# An antibody Fv against a DUF2283 domain-containing protein

The starting design was an antibody Fv with its VH loops and CDR-L1 resting on the strands and adjoining loops of a DUF2283 domain-containing protein from Bacillota. All structures and binding outcomes here were predicted by computer, not measured.

Target: MKFRYDPDADALYIRFNESSICETEEISQGVLLDIDEEGKLVGLEILNASKKLGKPPLTVEVELSKAATI

Starting design: VH: QVQLVQSGAEVKKPGSSVKVSCKASGGFEYTDAFHWVRQAPGQGLEWMGIIYVGNGRAKYNQRFKGRVTITADESTSTAYMELSSLRSEDTAVYYCARAHFVRALYGPLDVWGQGTLVTVSS VL: DIVMTQTPLSLSVTPGQPASISCRSSQSLLDSFGFTLLHWYLQKPGQSPQLLIYEASNRASGVPDRFSGSGSGTDFTLKISRVEAEDVGVYYCMQSFQILLTFGQGTKLEIK

Numbering runs sequentially along each chain, without an antibody scheme. VH Tyr30 and Thr31 lay against target Leu47, while CDR-H2 followed the acidic turn from target Pro7 to Asp10. CDR-H3 reached across target Arg4, Asp6, Ala11 and Tyr13, and CDR-L1 covered a basic patch formed by target Lys2, Arg4 and Arg15.

## CDR-H2 and CDR-H3 around the acidic turn

VH Gly54His, compared with the starting design, was predicted to bind better. Glycine had only grazed target Asn48. Histidine packed against target Ala9 and Leu47 and hydrogen-bonded to the Ala9 backbone, while its own backbone bonded to Asn48. Filling this space plausibly outweighed the loss of a salt bridge between VH Arg57 and target Asp10. This variant became the parent sequence.

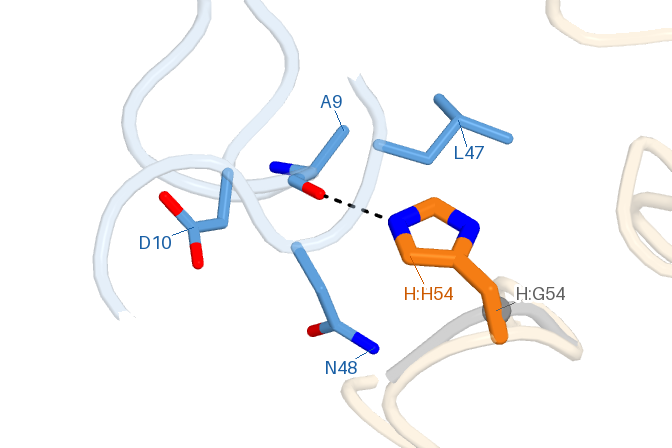
VH Gly54His beside target Ala9, Leu47 and Asn48, with the old side chain gray, the new one orange and target residues blue. Here and below, any dashes link polar atoms that lie close in one sampled model; the discussion ignores those that don't recur across predictions.

VH Arg103Tyr/Tyr106Leu was evaluated next and was computed to bind more weakly than the parent sequence. Tyrosine at VH 103 still lay against target Tyr13 and Ile21, but gave up arginine's salt bridge to Asp34 and hydrogen bond to Thr24. Leucine at VH 106 lost the hydrogen bond to target Asp6 and found no lasting contact. Either loss of polar pairing could have been responsible, and neither mutation was kept.

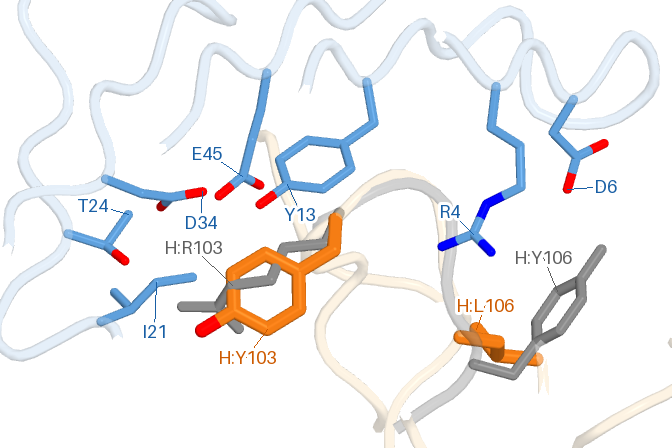
VH Arg103Tyr/Tyr106Leu with target Asp6, Tyr13, Ile21, Thr24 and Asp34.

With VH His54Ser/Arg57Tyr, engagement with the target was expected to be impaired. Serine only skimmed target Ala9 and Asn48, apparently too short to replace histidine's packing and hydrogen bonds. Tyrosine at VH 57 leaned on target Asp8, whereas arginine had bonded to the Pro7 backbone. The result fitted the earlier benefit of VH His54, although the two effects could not be separated. The parent sequence stayed.

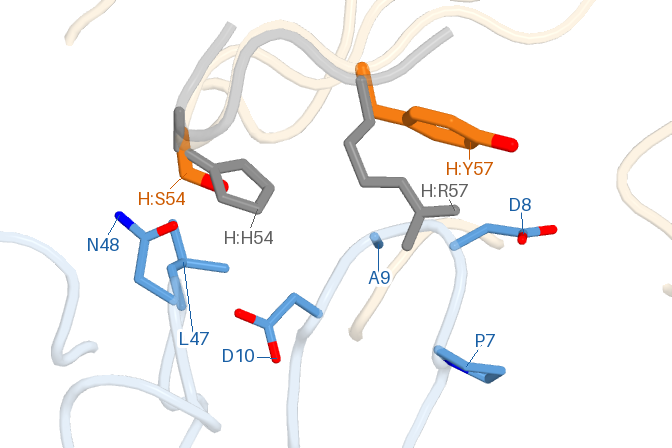
VH His54Ser/Arg57Tyr with target Pro7, Asp8, Ala9, Leu47 and Asn48.

VH Tyr52Met/Phe101Ile was a predicted gain for binding. Methionine covered target Asp8 and Ala9 as tyrosine had. Isoleucine left phenylalanine's site on target Asp6, Ala9 and Ala11 for Leu47, a natural partner for a branched aliphatic side chain. Nearby, VH Ala104 reached target Ala11 and the VH Arg103 backbone bonded to target Arg4. Less bulk may have let CDR-H3 settle against the strands. Both mutations entered the parent sequence.

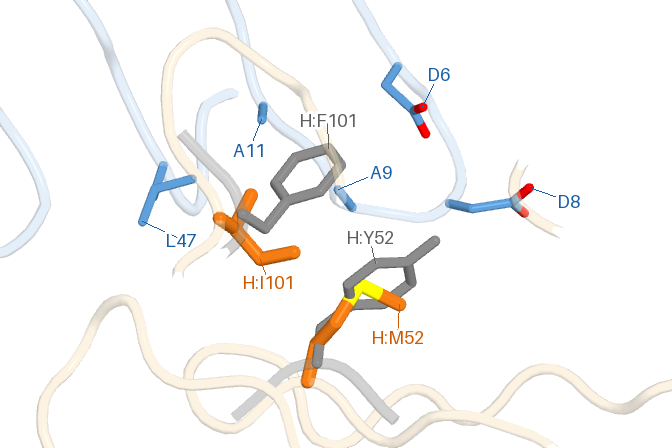
VH Tyr52Met/Phe101Ile with target Asp6, Asp8, Ala9, Ala11 and Leu47.

## The VH loops and CDR-L1 near target Arg15

Modelled binding with VH Asn55Gly/VL Phe35Tyr stayed about level. Glycine gave up asparagine's hydrogen bond to the target Asp8 backbone, and VH Arg57 lost its salt bridge to the same residue. At VL 35, tyrosine exchanged packing against target Arg15 and Ile21 for a hydrogen bond to Arg15. These changes may have cancelled, or each may have mattered little. The pair was not carried forward.

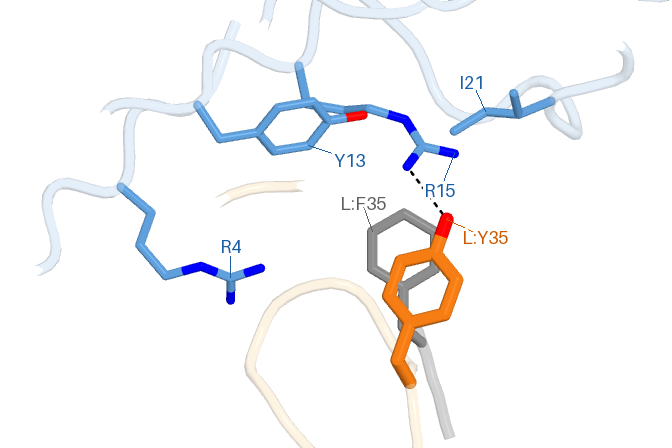
VL Phe35Tyr with target Tyr13, Arg15 and Ile21.

Introducing VH Arg103Thr/VL Phe35Trp brought a decline in predicted binding. Threonine retained the main-chain hydrogen bonds to target Arg4 and Glu45, and tryptophan added target Tyr13 to the packing against Arg15 and Ile21. Farther off, VH Asn55 and Arg57 let go of target Asp8. Contacts at the mutated positions did not explain the decline, and the parent sequence was retained.

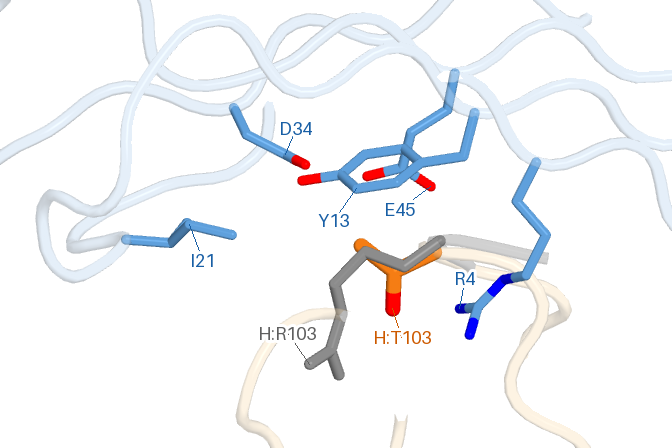
VH Arg103Thr with target Arg4, Tyr13 and Glu45.

VH Leu105Ala/VL Phe35Tyr, set against the parent sequence, came out better in predicted binding. Alanine only brushed target Arg4, where leucine had rested. This time VL Tyr35 both hydrogen-bonded to target Arg15 and lay against it, and VH Tyr30 and His54 gained hydrogen bonds to target Asn48. VH Asn55 and Arg57 again released target Asp8, so those contacts appeared dispensable. A smaller residue at VH 105 may have eased the fit, but neither mutation was tested alone. Both joined the parent sequence.

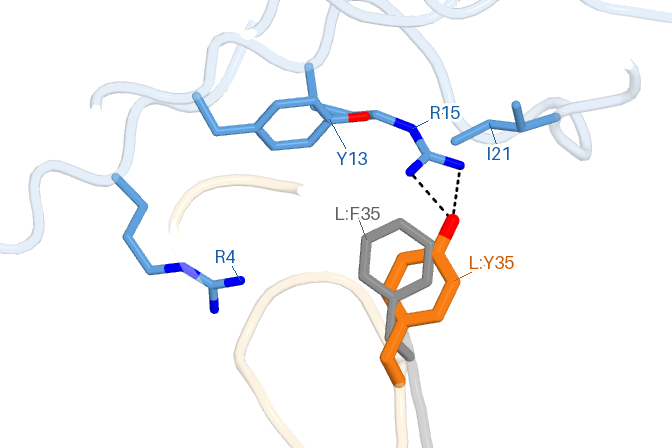
VL Phe35Tyr with target Arg4, Tyr13, Arg15 and Ile21.

## The strand face and its margins

On evaluation, VH His54Lys/Ala104Tyr was predicted to bind far more weakly than the parent sequence. The variant could not be placed reliably on the target, so its contacts were unknown. VH Ala104 had been tucked among target Arg4, Ala11, Leu12 and Tyr13, probably with too little room for a tyrosine ring. Replacing VH His54 also put its hydrogen bonds to the target Ala9 and Asn48 backbones at risk. Both mutations were dropped.

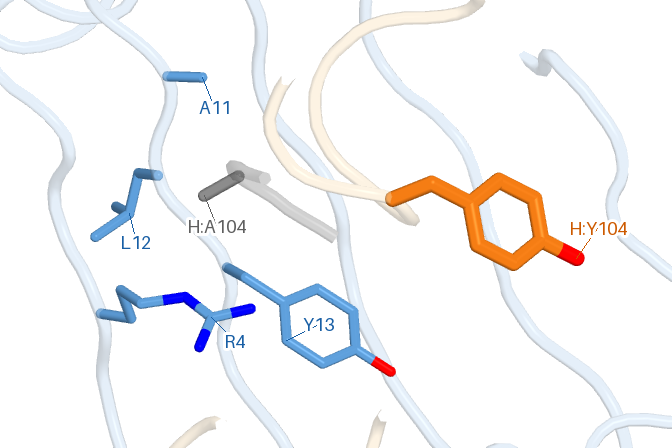
VH Ala104Tyr, laid onto the pose of the parent sequence, with target Arg4, Ala11, Leu12 and Tyr13.

When the binder took on VH Met52Val/VL Ser32Gln, its computed engagement was roughly preserved. Valine kept contact with target Ala9 but no longer reached Asp8. Glutamine retained the main-chain bond to target Lys2 and added a bond to the Phe3 backbone, while VL Asp31 lost its salt bridge to target Arg4. The exchange brought no evident net benefit, and the parent sequence stood.

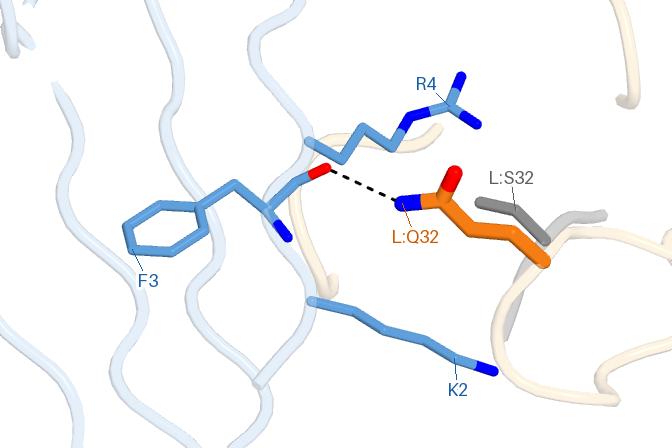
VL Ser32Gln with target Lys2, Phe3 and Arg4.

VH Ala104Glu was a large loss for predicted binding. Glutamate formed a salt bridge with target Arg4 and hydrogen bonds to the Asp6 and Tyr13 backbones, but also brought its negative charge close to that of Asp6. Repulsion and the cost of burying a carboxylate in a site that had held a methyl group probably outweighed the new bonds. This single mutation showed that VH 104 was sensitive in its own right, and alanine stayed.

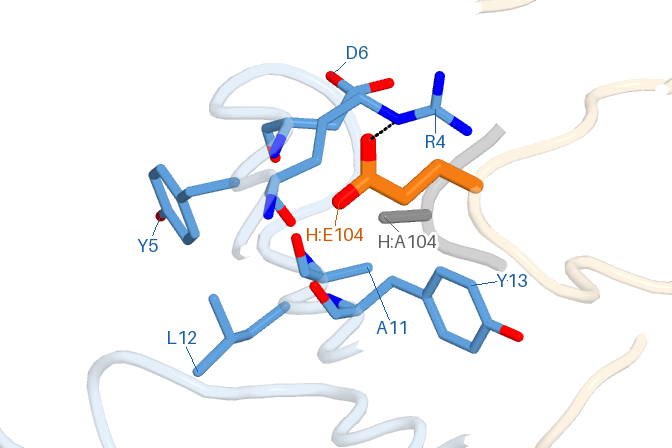
VH Ala104Glu with target Arg4, Asp6, Ala11 and Tyr13.

Predicted binding with VL Ser32Asp stayed essentially where it was. Aspartate made the same hydrogen bond to target Lys2 as serine had, through its backbone. Despite the basic residues nearby, it formed no salt bridge, which may be why the added charge did not help. Serine was retained.

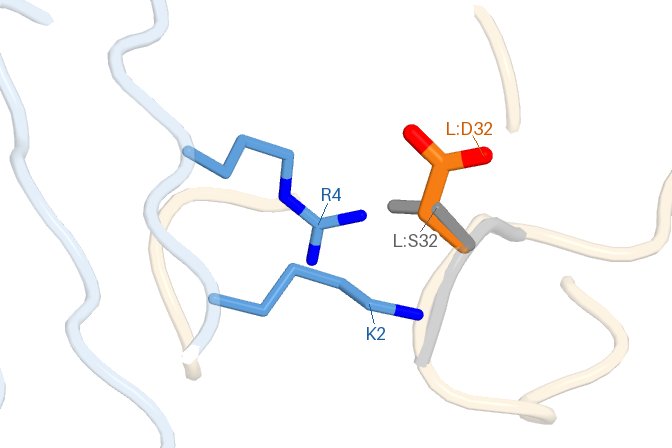
VL Ser32Asp with target Lys2 and Arg4.

Introducing VH Arg103Val/VL Phe33Trp gave a steep decline in modelled binding. Valine removed a positive charge from beside target Arg15, but lost the main-chain bond to Arg4 and the packing against Tyr13. Tryptophan still covered target Tyr13 and Arg15, yet shifted from Lys2 and Arg4 toward Ile14 and Ile21. VH Ile101 also came away from target Ala9 and Leu47. A looser hold around target Arg4 and a displaced CDR-H3 offered a plausible explanation, and the pair was set aside.

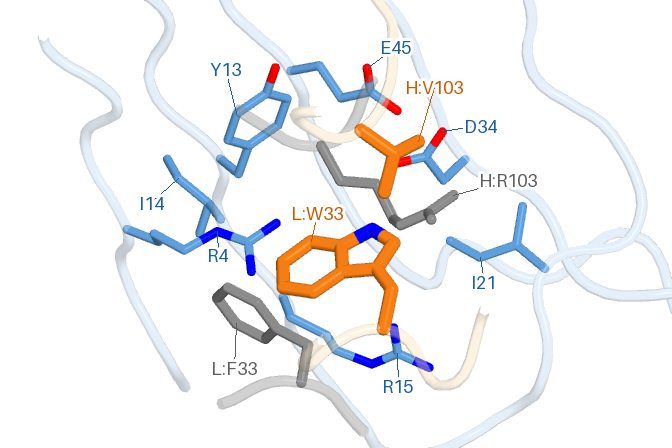
VH Arg103Val/VL Phe33Trp with target Arg4, Tyr13, Ile14, Arg15, Ile21 and Glu45.

## CDR-H1, CDR-L1 and the loops between them

VH Tyr30Asn/Ala104Leu, relative to the parent sequence, was predicted to bind far worse. No dependable bound structure emerged. Asparagine was unlikely to match tyrosine's spread over target Gln29, Gly30 and Leu47, and leucine may have overfilled the space around VH Ala104. Crowding would fit the results with tyrosine and glutamate there, though the share due to VH 30 remained unknown. Neither mutation was kept.

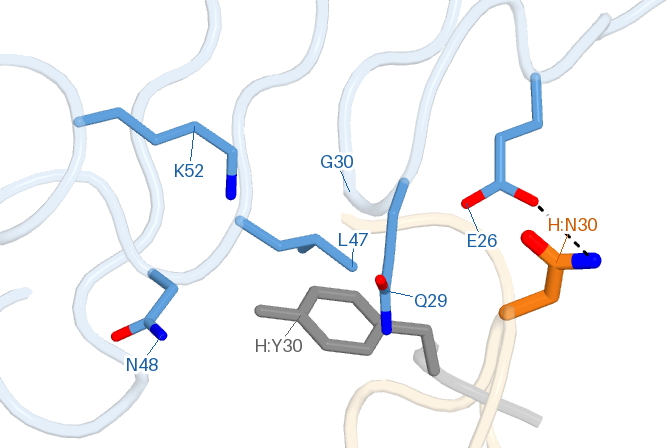
VH Tyr30Asn with target Gln29, Gly30, Leu47 and Asn48.

VL Ser32Asn was evaluated and was expected to bind about as strongly as the parent sequence. Its backbone bond to target Lys2 persisted, with no contact changes elsewhere. Together with glutamine and aspartate, this suggested a position that worked through its main chain and accepted various polar side chains. The parent sequence was unchanged.

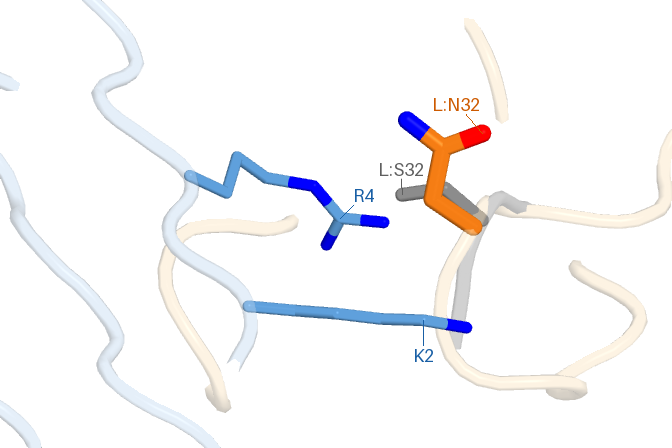
VL Ser32Asn with target Lys2 and Arg4.

With VH Asn55Gly/Tyr106Phe in place, engagement was predicted to weaken. VH 55 made only glancing contact before and after. Phenylalanine at VH 106 rested on target Asp8 and Ala9 but, lacking a hydroxyl, lost tyrosine's hydrogen bonds to Asp6 and the Ala9 backbone. The missing hydroxyl seemed the likelier cause, although glycine could also have loosened CDR-H2. The variant was not carried forward.

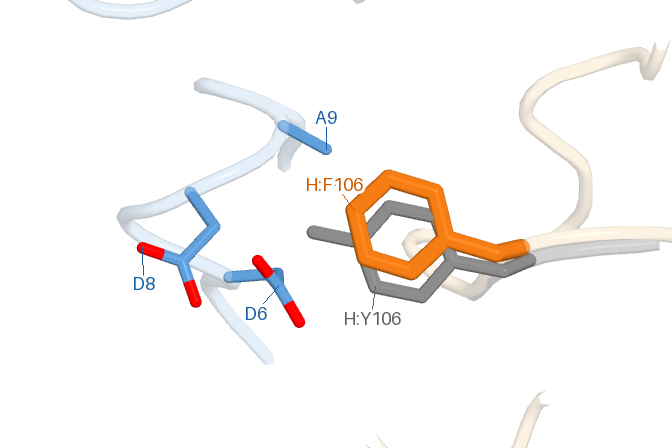
VH Tyr106Phe with target Asp6, Asp8 and Ala9.

VH Tyr30Arg/Tyr106Lys was a large loss for computed binding. Arginine formed a salt bridge with target Glu26 but gave up contact with Gly30 and the hydrogen bond to Asn48. Lysine paired with target Asp6 but lost the ring's packing and the bond to the Ala9 backbone. Salt bridges from flexible side chains were apparently poor substitutes for well-seated tyrosines. The parent sequence was kept.

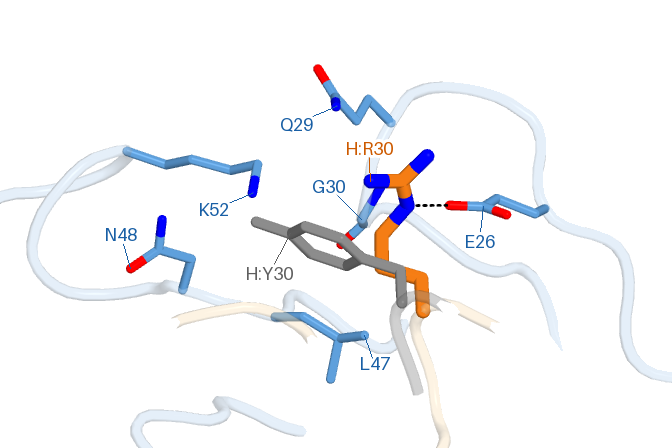
VH Tyr30Arg with target Glu26, Gln29, Gly30, Leu47 and Asn48.

## The whole interface

The best design of the series carried VH Tyr52Met/Gly54His/Phe101Ile/Leu105Ala and VL Phe35Tyr. It was predicted to bind far better than the starting design, with moderate confidence in the modelled interface.

Final design: VH: QVQLVQSGAEVKKPGSSVKVSCKASGGFEYTDAFHWVRQAPGQGLEWMGIIMVHNGRAKYNQRFKGRVTITADESTSTAYMELSSLRSEDTAVYYCARAHIVRAAYGPLDVWGQGTLVTVSS VL: DIVMTQTPLSLSVTPGQPASISCRSSQSLLDSFGYTLLHWYLQKPGQSPQLLIYEASNRASGVPDRFSGSGSGTDFTLKISRVEAEDVGVYYCMQSFQILLTFGQGTKLEIK

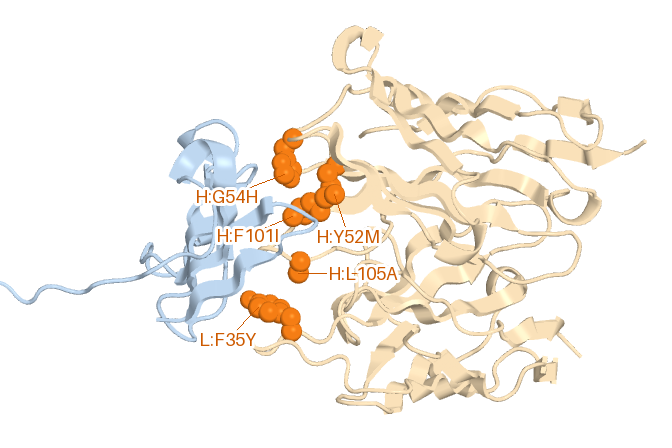
The final complex, with the target pale blue, the binder pale orange and side chains that differ from the start as orange spheres.

At the center, the predictions favored a small, uncharged residue at VH 104, with alanine fitting among target Arg4, Ala11, Leu12 and Tyr13. Around it they favored rings that both pack and hydrogen-bond: VH His54 between target Ala9 and Asn48, VH Tyr106 at target Asp6, VH Tyr30 by target Leu47 and Asn48, and VL Tyr35 at target Arg15. The preferred combinations also placed VH Ile101 on target Leu47, and VH Arg103 and VL Phe33 across target Arg4 and Tyr13. Of these preferences, only those at VH 54 and 104 were supported by single mutations.

VL 32 tolerated each polar replacement tried. The predictions argued against bulk or negative charge at VH 104 and, on the evidence of paired mutations, against replacing VH Arg103, removing the VH Tyr106 hydroxyl, or trading packed tyrosines for salt bridges.